# Nanobody mutations against a glutaredoxin domain-containing protein

The target is a glutaredoxin domain-containing protein, or possibly one domain of it: MEGVVGIKLFGHKDCHKTKIYQSYLKEKGIEFDFLDVHEDDAAADELRSLYTTGKLNFPTILVGTKKLRNPKFKDLDKWLEASIK

The starting binder is a nanobody, numbered sequentially: EVQLLESGGGEVQPGGSLRLSCAASGFTLRLIAMSWYRQAPGKQREWVSTINFLGRTRYAESVKGRFTISRDNAKNTLYLQMSSLRAEDTAVYYCAKTGLIAGRWSPDVSSVDYWGQGTLVTVKP

Backbone model:
């Protein structure tokens, strides 16, 4: 099986921007793990560890190891496409 | 508005081949996930194949190795190349604009945003 880069979306279920990214990835057929930083302390801890400030900067999308803070769709698409080969 | 128009269906002998087309309008097909489903007489609509934004393809086990999903971005058209056709492949084939349920791929029909009108494929006994 070809290697699969993991996609994580850190956000909160009531966050408008989070909902936009959920819908965007859904429409593109890109599987992802949704990590709700308000409902899951482990998710919040993981997100804090991605930033030197330790802040809960959401929404954040991990494409493999690439950290994208509130990305523009063009930039998100670029990194999604780069994640294959 | 969004339209999905299937064509290419017809009658074929067992072992034969057909290529189905689905012309899309109202959106850019390359930018989203697209699927083929089929519905045999008296049966529920079932998933056949999907291609996503990144070009990753998935196939139902019953068609794997015999069917190939593809797209032509210049023509905004989705294709299903069917080969080694069997009587069990007789169905109305639908192209569909699909997504995920709860962030995971799902063949469930509830993941479908839009359906085409369908094109009939008949594989003679």
């Amino acid at each position: 099986m070809e290697g699969v880069v993991g996609i994580k979306l850190f956000g909160h279920k009531d966050c408008h921007k989070t909902k936009i990214y959920q819908s965007y990835l859904k429409e593109k057929g890109i599987e992802f793990d949704f990590l709700d930083v308000h409902e899951d302390d482990a998710a919040a801890d993981e997100l804090r560890s991605l930033y030197t400030t330790g802040k809960l900067n959401f929404p954040t999308i991990l494409v493999g190891t690439k950290k994208l803070r509130n990305p523009k769709f063009k930039d998100l698409d670029k990194w999604l496409e780069a994640s294959i080969k | 508005e969004v339209q999905l128009l299937e064509s290419g269906g017809g009658e074929v002998q067992p072992g034969g081949s057909l290529r189905l087309s689905c012309a899309a309008s109202g959106f850019t097909l390359r930018l989203i996930a697209m699927s083929w489903y089929r519905q045999a007489p008296g049966k529920q609509r079932e998933w056949v194949s999907t291609i996503n934004f990144l070009g990753r393809t998935r196939y139902a086990e019953s068609v794997k190795g015999r069917f190939t999903i593809s797209r032509d971005n210049a023509k905004n058209t989705l294709y299903l190349q069917m080969s080694s056709l069997r009587a069990e492949d007789t169905a109305v084939y639908y192209c569909a604009k699909t997504g995920l349920i709860a962030g995971r791929w799902s063949p469930d029909v509830s993941s479908v945003d839009y359906w085409g009108q369908g094109t009939l494929v008949t594989v003679k006994p």

All structures and outcomes here are computed predictions, untested by experiment.

## Round 1: R30→A + N52→H

What happens when the binder trades a CDR1 arginine for alanine and a CDR2 asparagine for histidine?

Result: The variant is predicted to bind worse. Neither it nor the starting binder can be placed reliably on the target, so contacts offer no explanation. The start remains the working design.

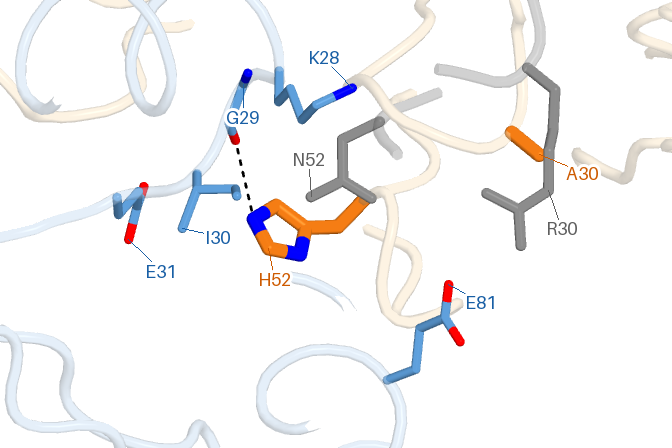
R30→A + N52→H near target K28, G29, I30, E31 and E81, with old side chains gray, new ones orange and target residues blue. Here and below, any dashes link polar atoms that lie close in one sampled model; the text counts only contacts that most of the models share.

## Round 2: I32→L + L54→F

How does the binder fare with leucine replacing its isomer in CDR1 and an aromatic ring added in CDR2?

Result: It comes out behind in the prediction, and both mutations are dropped. Its position on the target stays uncertain, and their effects cannot be separated.

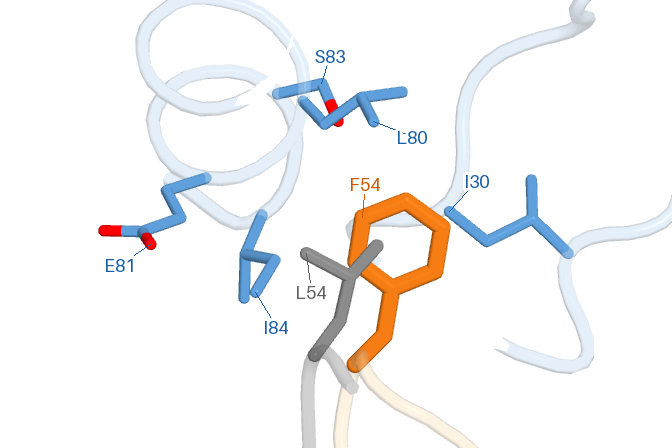
L54→F near target I30, L80, E81, S83 and I84.

## Round 3: L54→N

What if binder L54 alone becomes asparagine, similar in size but polar?

Result: The mutation is predicted to diminish binding, so leucine stays. Hydrophobic character may matter here, though there is no dependable pose to confirm it.

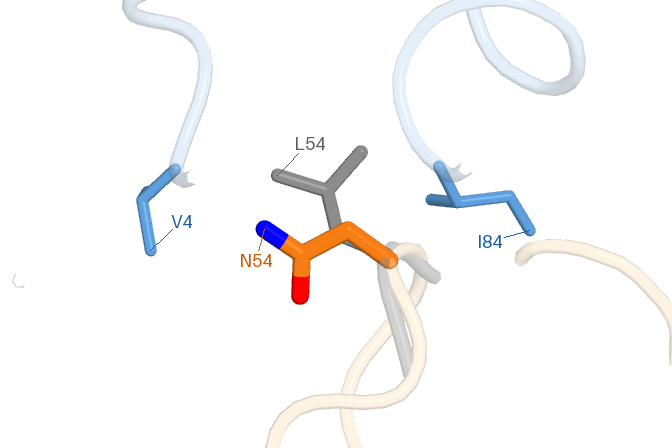
L54→N near target V4 and I84, with the old binder laid onto the new pose.

## Round 4: R56→S

Does it matter if the long, charged R56 in the binder's CDR2 shrinks to serine?

Result: Predicted binding is about the same, and the working design keeps arginine. The serine makes no consistent contact with the target.

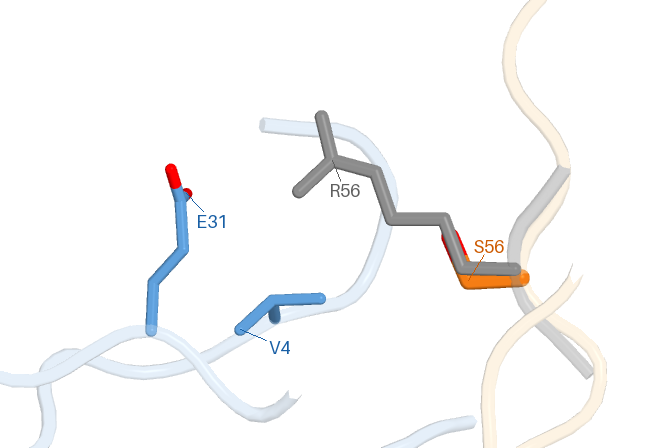
R56→S with target V4 and E31.

## Round 5: L100→I

What comes of moving the branch of binder L100, in CDR3, closer to the backbone?

Result: The variant comes out level in the prediction and is not kept. Isoleucine rests against target K26, but the starting pose is too uncertain for a comparison of contacts.

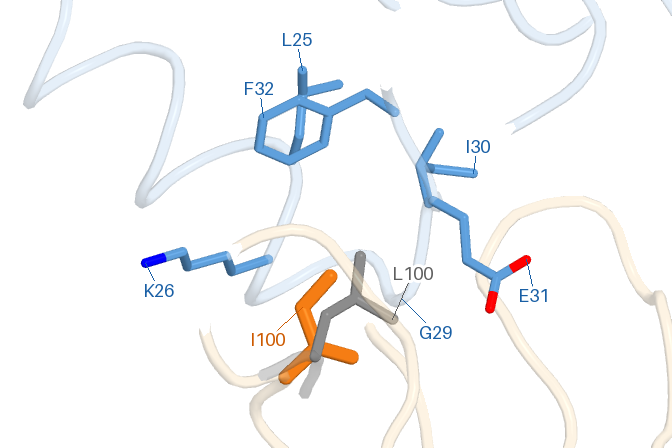
L100→I among target L25, K26, G29, I30, E31 and F32.

## Round 6: I32→Y + A33→L

What do larger side chains do at two neighbouring positions in the binder's CDR1?

Result: The modelled interface improves, and this variant becomes the working design. Previously hard to place, the binder now sets Y32 against target E27. Its L33 lies against target G29 and forms a backbone-to-backbone hydrogen bond with E27. Glycine leaves room for a partner's side chain, which leucine may fill better than alanine, but the gain belongs to the pair.

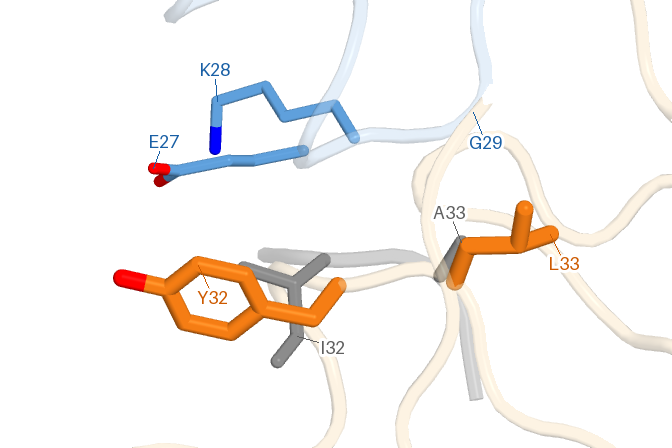
I32→Y + A33→L beside target E27, K28 and G29.

## Round 7: R30→N + L54→V

How does the working design respond to shorter side chains in both CDR1 and CDR2?

Result: It is predicted to bind far worse, and the pair is discarded. Binder R30 only grazed target E81, whereas L54 nestled against target I30, L80, E81 and I84. The variant has no reliable placement. Valine may be too short for that largely hydrophobic patch, although losing arginine could also contribute.

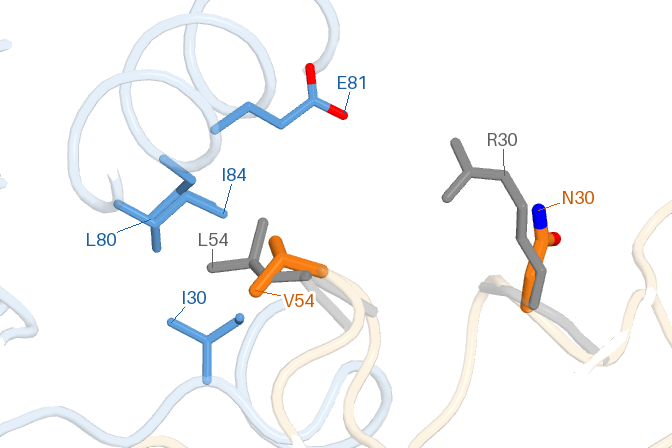
R30→N + L54→V laid onto the earlier pose, near target I30, L80, E81 and I84.

## Round 8: G99→D

Suppose G99 in the binder's CDR3 acquires a short acidic side chain: what follows?

Result: Aspartate is predicted to destabilize the complex greatly and is rejected. Glycine made slight contact with target K26, and after the mutation the pose becomes uncertain. Repulsion from nearby target E27 is one plausible cause.

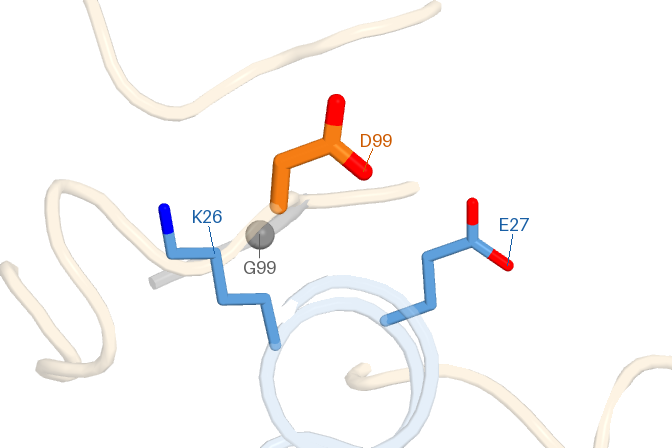
G99→D laid onto the earlier pose, beside target K26 and E27.

## Round 9: Y32→V

What changes if the ring of binder Y32 gives way to a compact valine?

Result: The prediction hardly moves, and tyrosine stays. Valine leans on target E27 as tyrosine did, and binder K97 gains a salt bridge to that glutamate. The ring appears dispensable, though the new bridge may compensate for its loss.

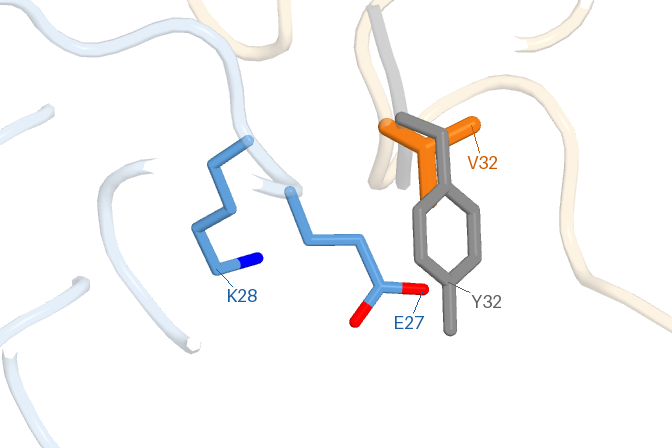
Y32→V next to target E27 and K28.

## Round 10: L54→F

How does phenylalanine fare at binder position 54 as a single mutation?

Result: The modelled interface deteriorates sharply, so leucine is retained. Its fit against target I30, L80, E81 and I84 gives way to an uncertain pose. Together with the asparagine and valine variants, this suggests that the patch needs leucine's shape as well as its hydrophobicity.

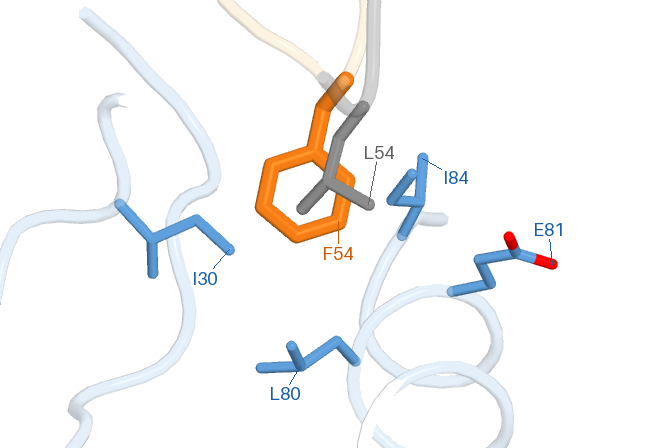
L54→F with target I30, L80, E81 and I84.

## Round 11: Y32→E + L100→F

What is the effect of an acid in the binder's CDR1 combined with a ring in CDR3?

Result: The variant comes out far behind in the prediction and is set aside. Binder Y32 met target E27, and L100 spanned target K26, G29, I30, E31 and F32, but neither replacement can be placed with confidence. Glutamate may repel E27, phenylalanine may crowd its site, or both.

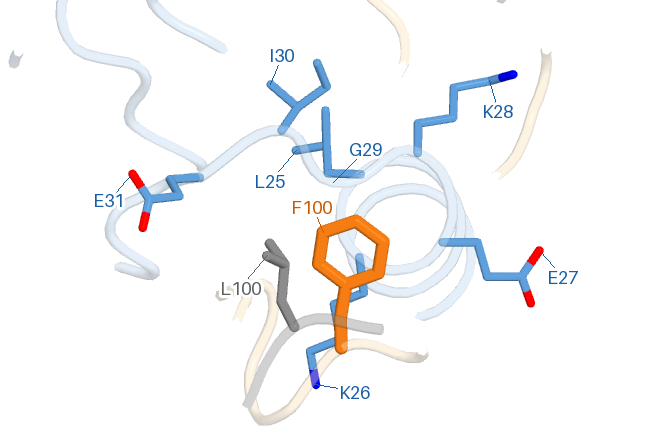
L100→F laid onto the earlier pose, along target L25 through E31.

## Round 12: R104→H

What if R104 in the binder's CDR3 becomes a shorter, mostly neutral histidine?

Result: This variant is predicted to bind worse, so arginine remains. R104 only brushed target E31, which hardly explains why the pose turns uncertain without it. Its reach and positive charge may suit the acidic target residues E31 and D33.

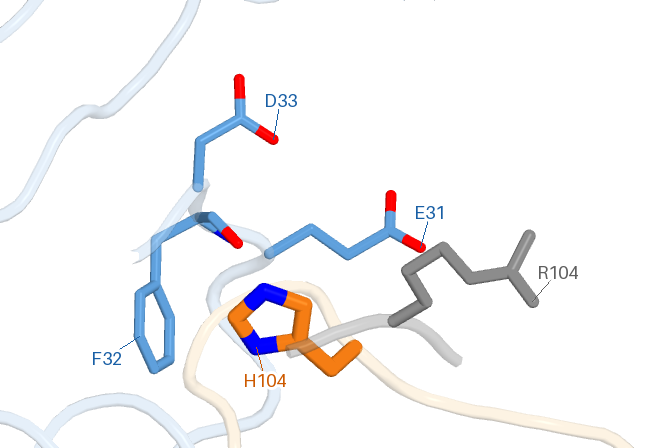
R104→H laid onto the earlier pose, near target E31, F32 and D33.

## Round 13: G99→V

How does a small, branched hydrophobic side chain compare with glycine at binder position 99?

Result: Valine is predicted to boost binding greatly and joins the working design. Where glycine skimmed target K26, valine sits against both K26 and E27, although binder L100 loses contact with target F32. Valine probably covers the hydrocarbon stems of these charged residues without the repulsion aspartate could bring.

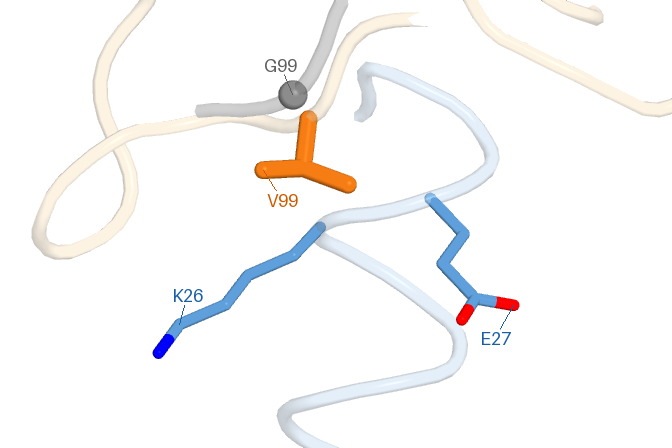
G99→V beside target K26 and E27.

## Round 14: A102→G

What does removing the methyl group of binder A102, in CDR3, do?

Result: The mutation is predicted to stabilize the complex and is carried forward. Alanine had no persistent target contact, and glycine only just reaches target K26, too little to explain the gain. Glycine may let the loop adopt a more favorable backbone shape.

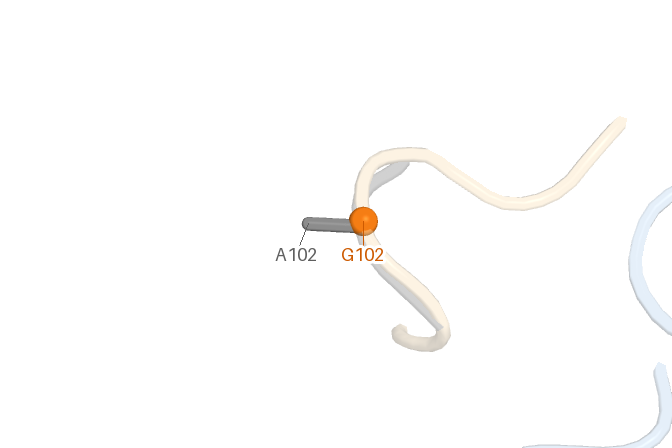
A102→G, with no target residue close enough to be drawn.

## Round 15: F53→Y + W105→R

What happens when binder F53 in CDR2 gains a hydroxyl and W105 in CDR3 becomes arginine?

Result: The modelled interface deteriorates severely, and neither mutation is kept. Tyrosine preserves phenylalanine's backbone hydrogen bond and packing with target K28, but trades packing against target I30, D77 and E81 for a hydrogen bond to E81. Arginine loses the bond from W105's backbone to target E31, and binder G103 loses its backbone bond with target F32. Either mutation, or both, could be responsible.

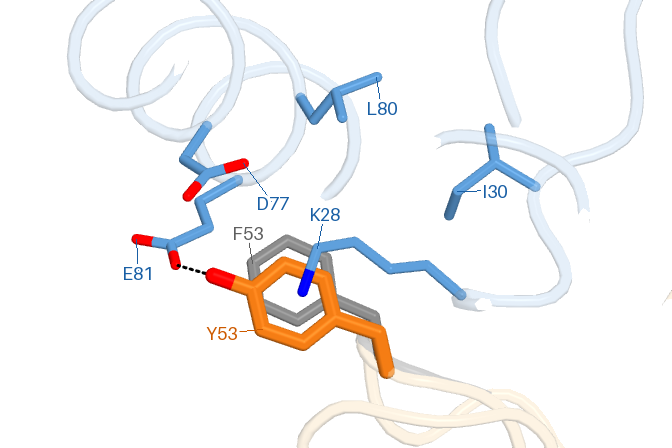
F53→Y among target K28, I30, D77, L80 and E81.

## Round 16: R56→F

How does an aromatic ring compare with arginine at binder position 56?

Result: The two are predicted to bind about equally, so arginine stays. It lightly touches target V4, while phenylalanine settles against target V4 and I84. Since serine also changed little, this position seems peripheral.

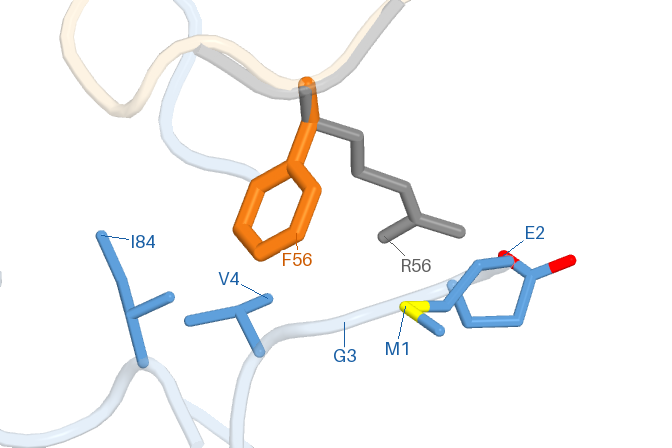
R56→F near target M1 through V4 and I84.

## Round 17: Y32→T

What if binder Y32 becomes a small, polar threonine?

Result: Predicted binding is essentially unchanged, and the working design keeps tyrosine. Close contact with target E27 gives way to glancing contact with E27 and K28, again suggesting that the ring is not essential.

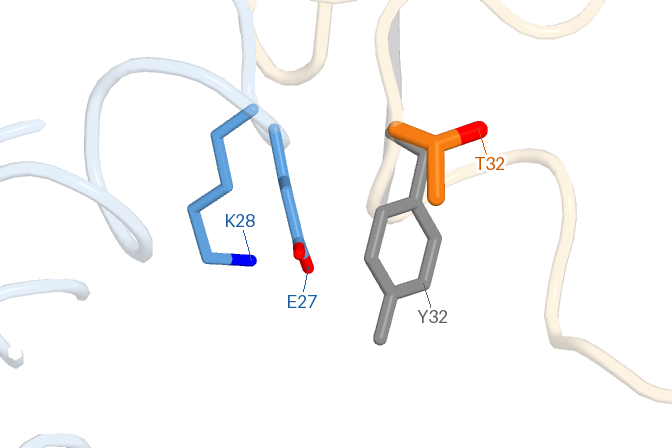
Y32→T beside target E27 and K28.

## What the target wants from a binder

The best design carries I32→Y + A33→L + G99→V + A102→G. It comes out far ahead of the start in the prediction and has a confidently modelled interface.

Its sequence is: EVQLLESGGGEVQPGGSLRLSCAASGFTLRLYLMSWYRQAPGKQREWVSTINFLGRTRYAESVKGRFTISRDNAKNTLYLQMSSLRAEDTAVYYCAKTVLIGGRWSPDVSSVDYWGQGTLVTVKP

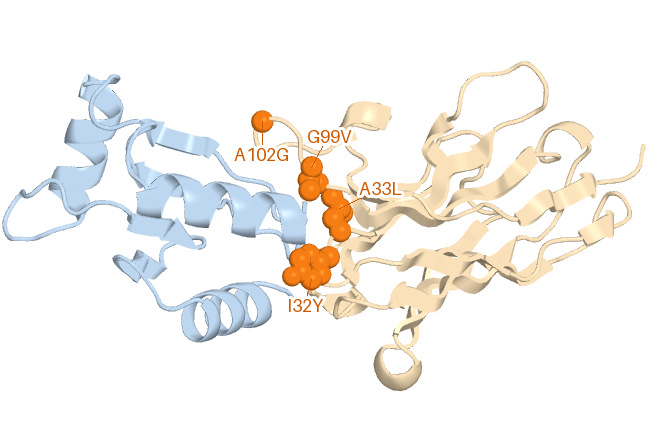
The whole final complex, with the target pale blue, the binder pale orange and side chains that differ from the start as orange spheres.

The predictions favor a binder that follows the target's backbone from K26 to F32. Binder L100, L33, F53 and G103 form backbone-to-backbone hydrogen bonds with target K26, E27, K28 and F32, respectively. Binder L31, N52 and W105 add hydrogen bonds to target K28, G29 and E31.

Around these bonds, they favor fitted hydrophobic side chains: binder L54 against target I30, L80 and I84, F53 beside it, V99 over target K26 and E27, and L33 and L100 by target G29. Arginines meet the target's acids, with binder R30, R58 and R104 forming salt bridges to E81, E31 and D33. Of these side chains, the support from single mutations is clearest for L54, V99 and R104. Glycine is preferred to alanine at binder position 102, while positions 32 and 56 tolerate variety.

The predictions disfavor asparagine or phenylalanine at binder position 54, aspartate at 99 and histidine at 104. They also argue against R30→A + N52→H, R30→N + L54→V, Y32→E + L100→F and F53→Y + W105→R, though only as pairs.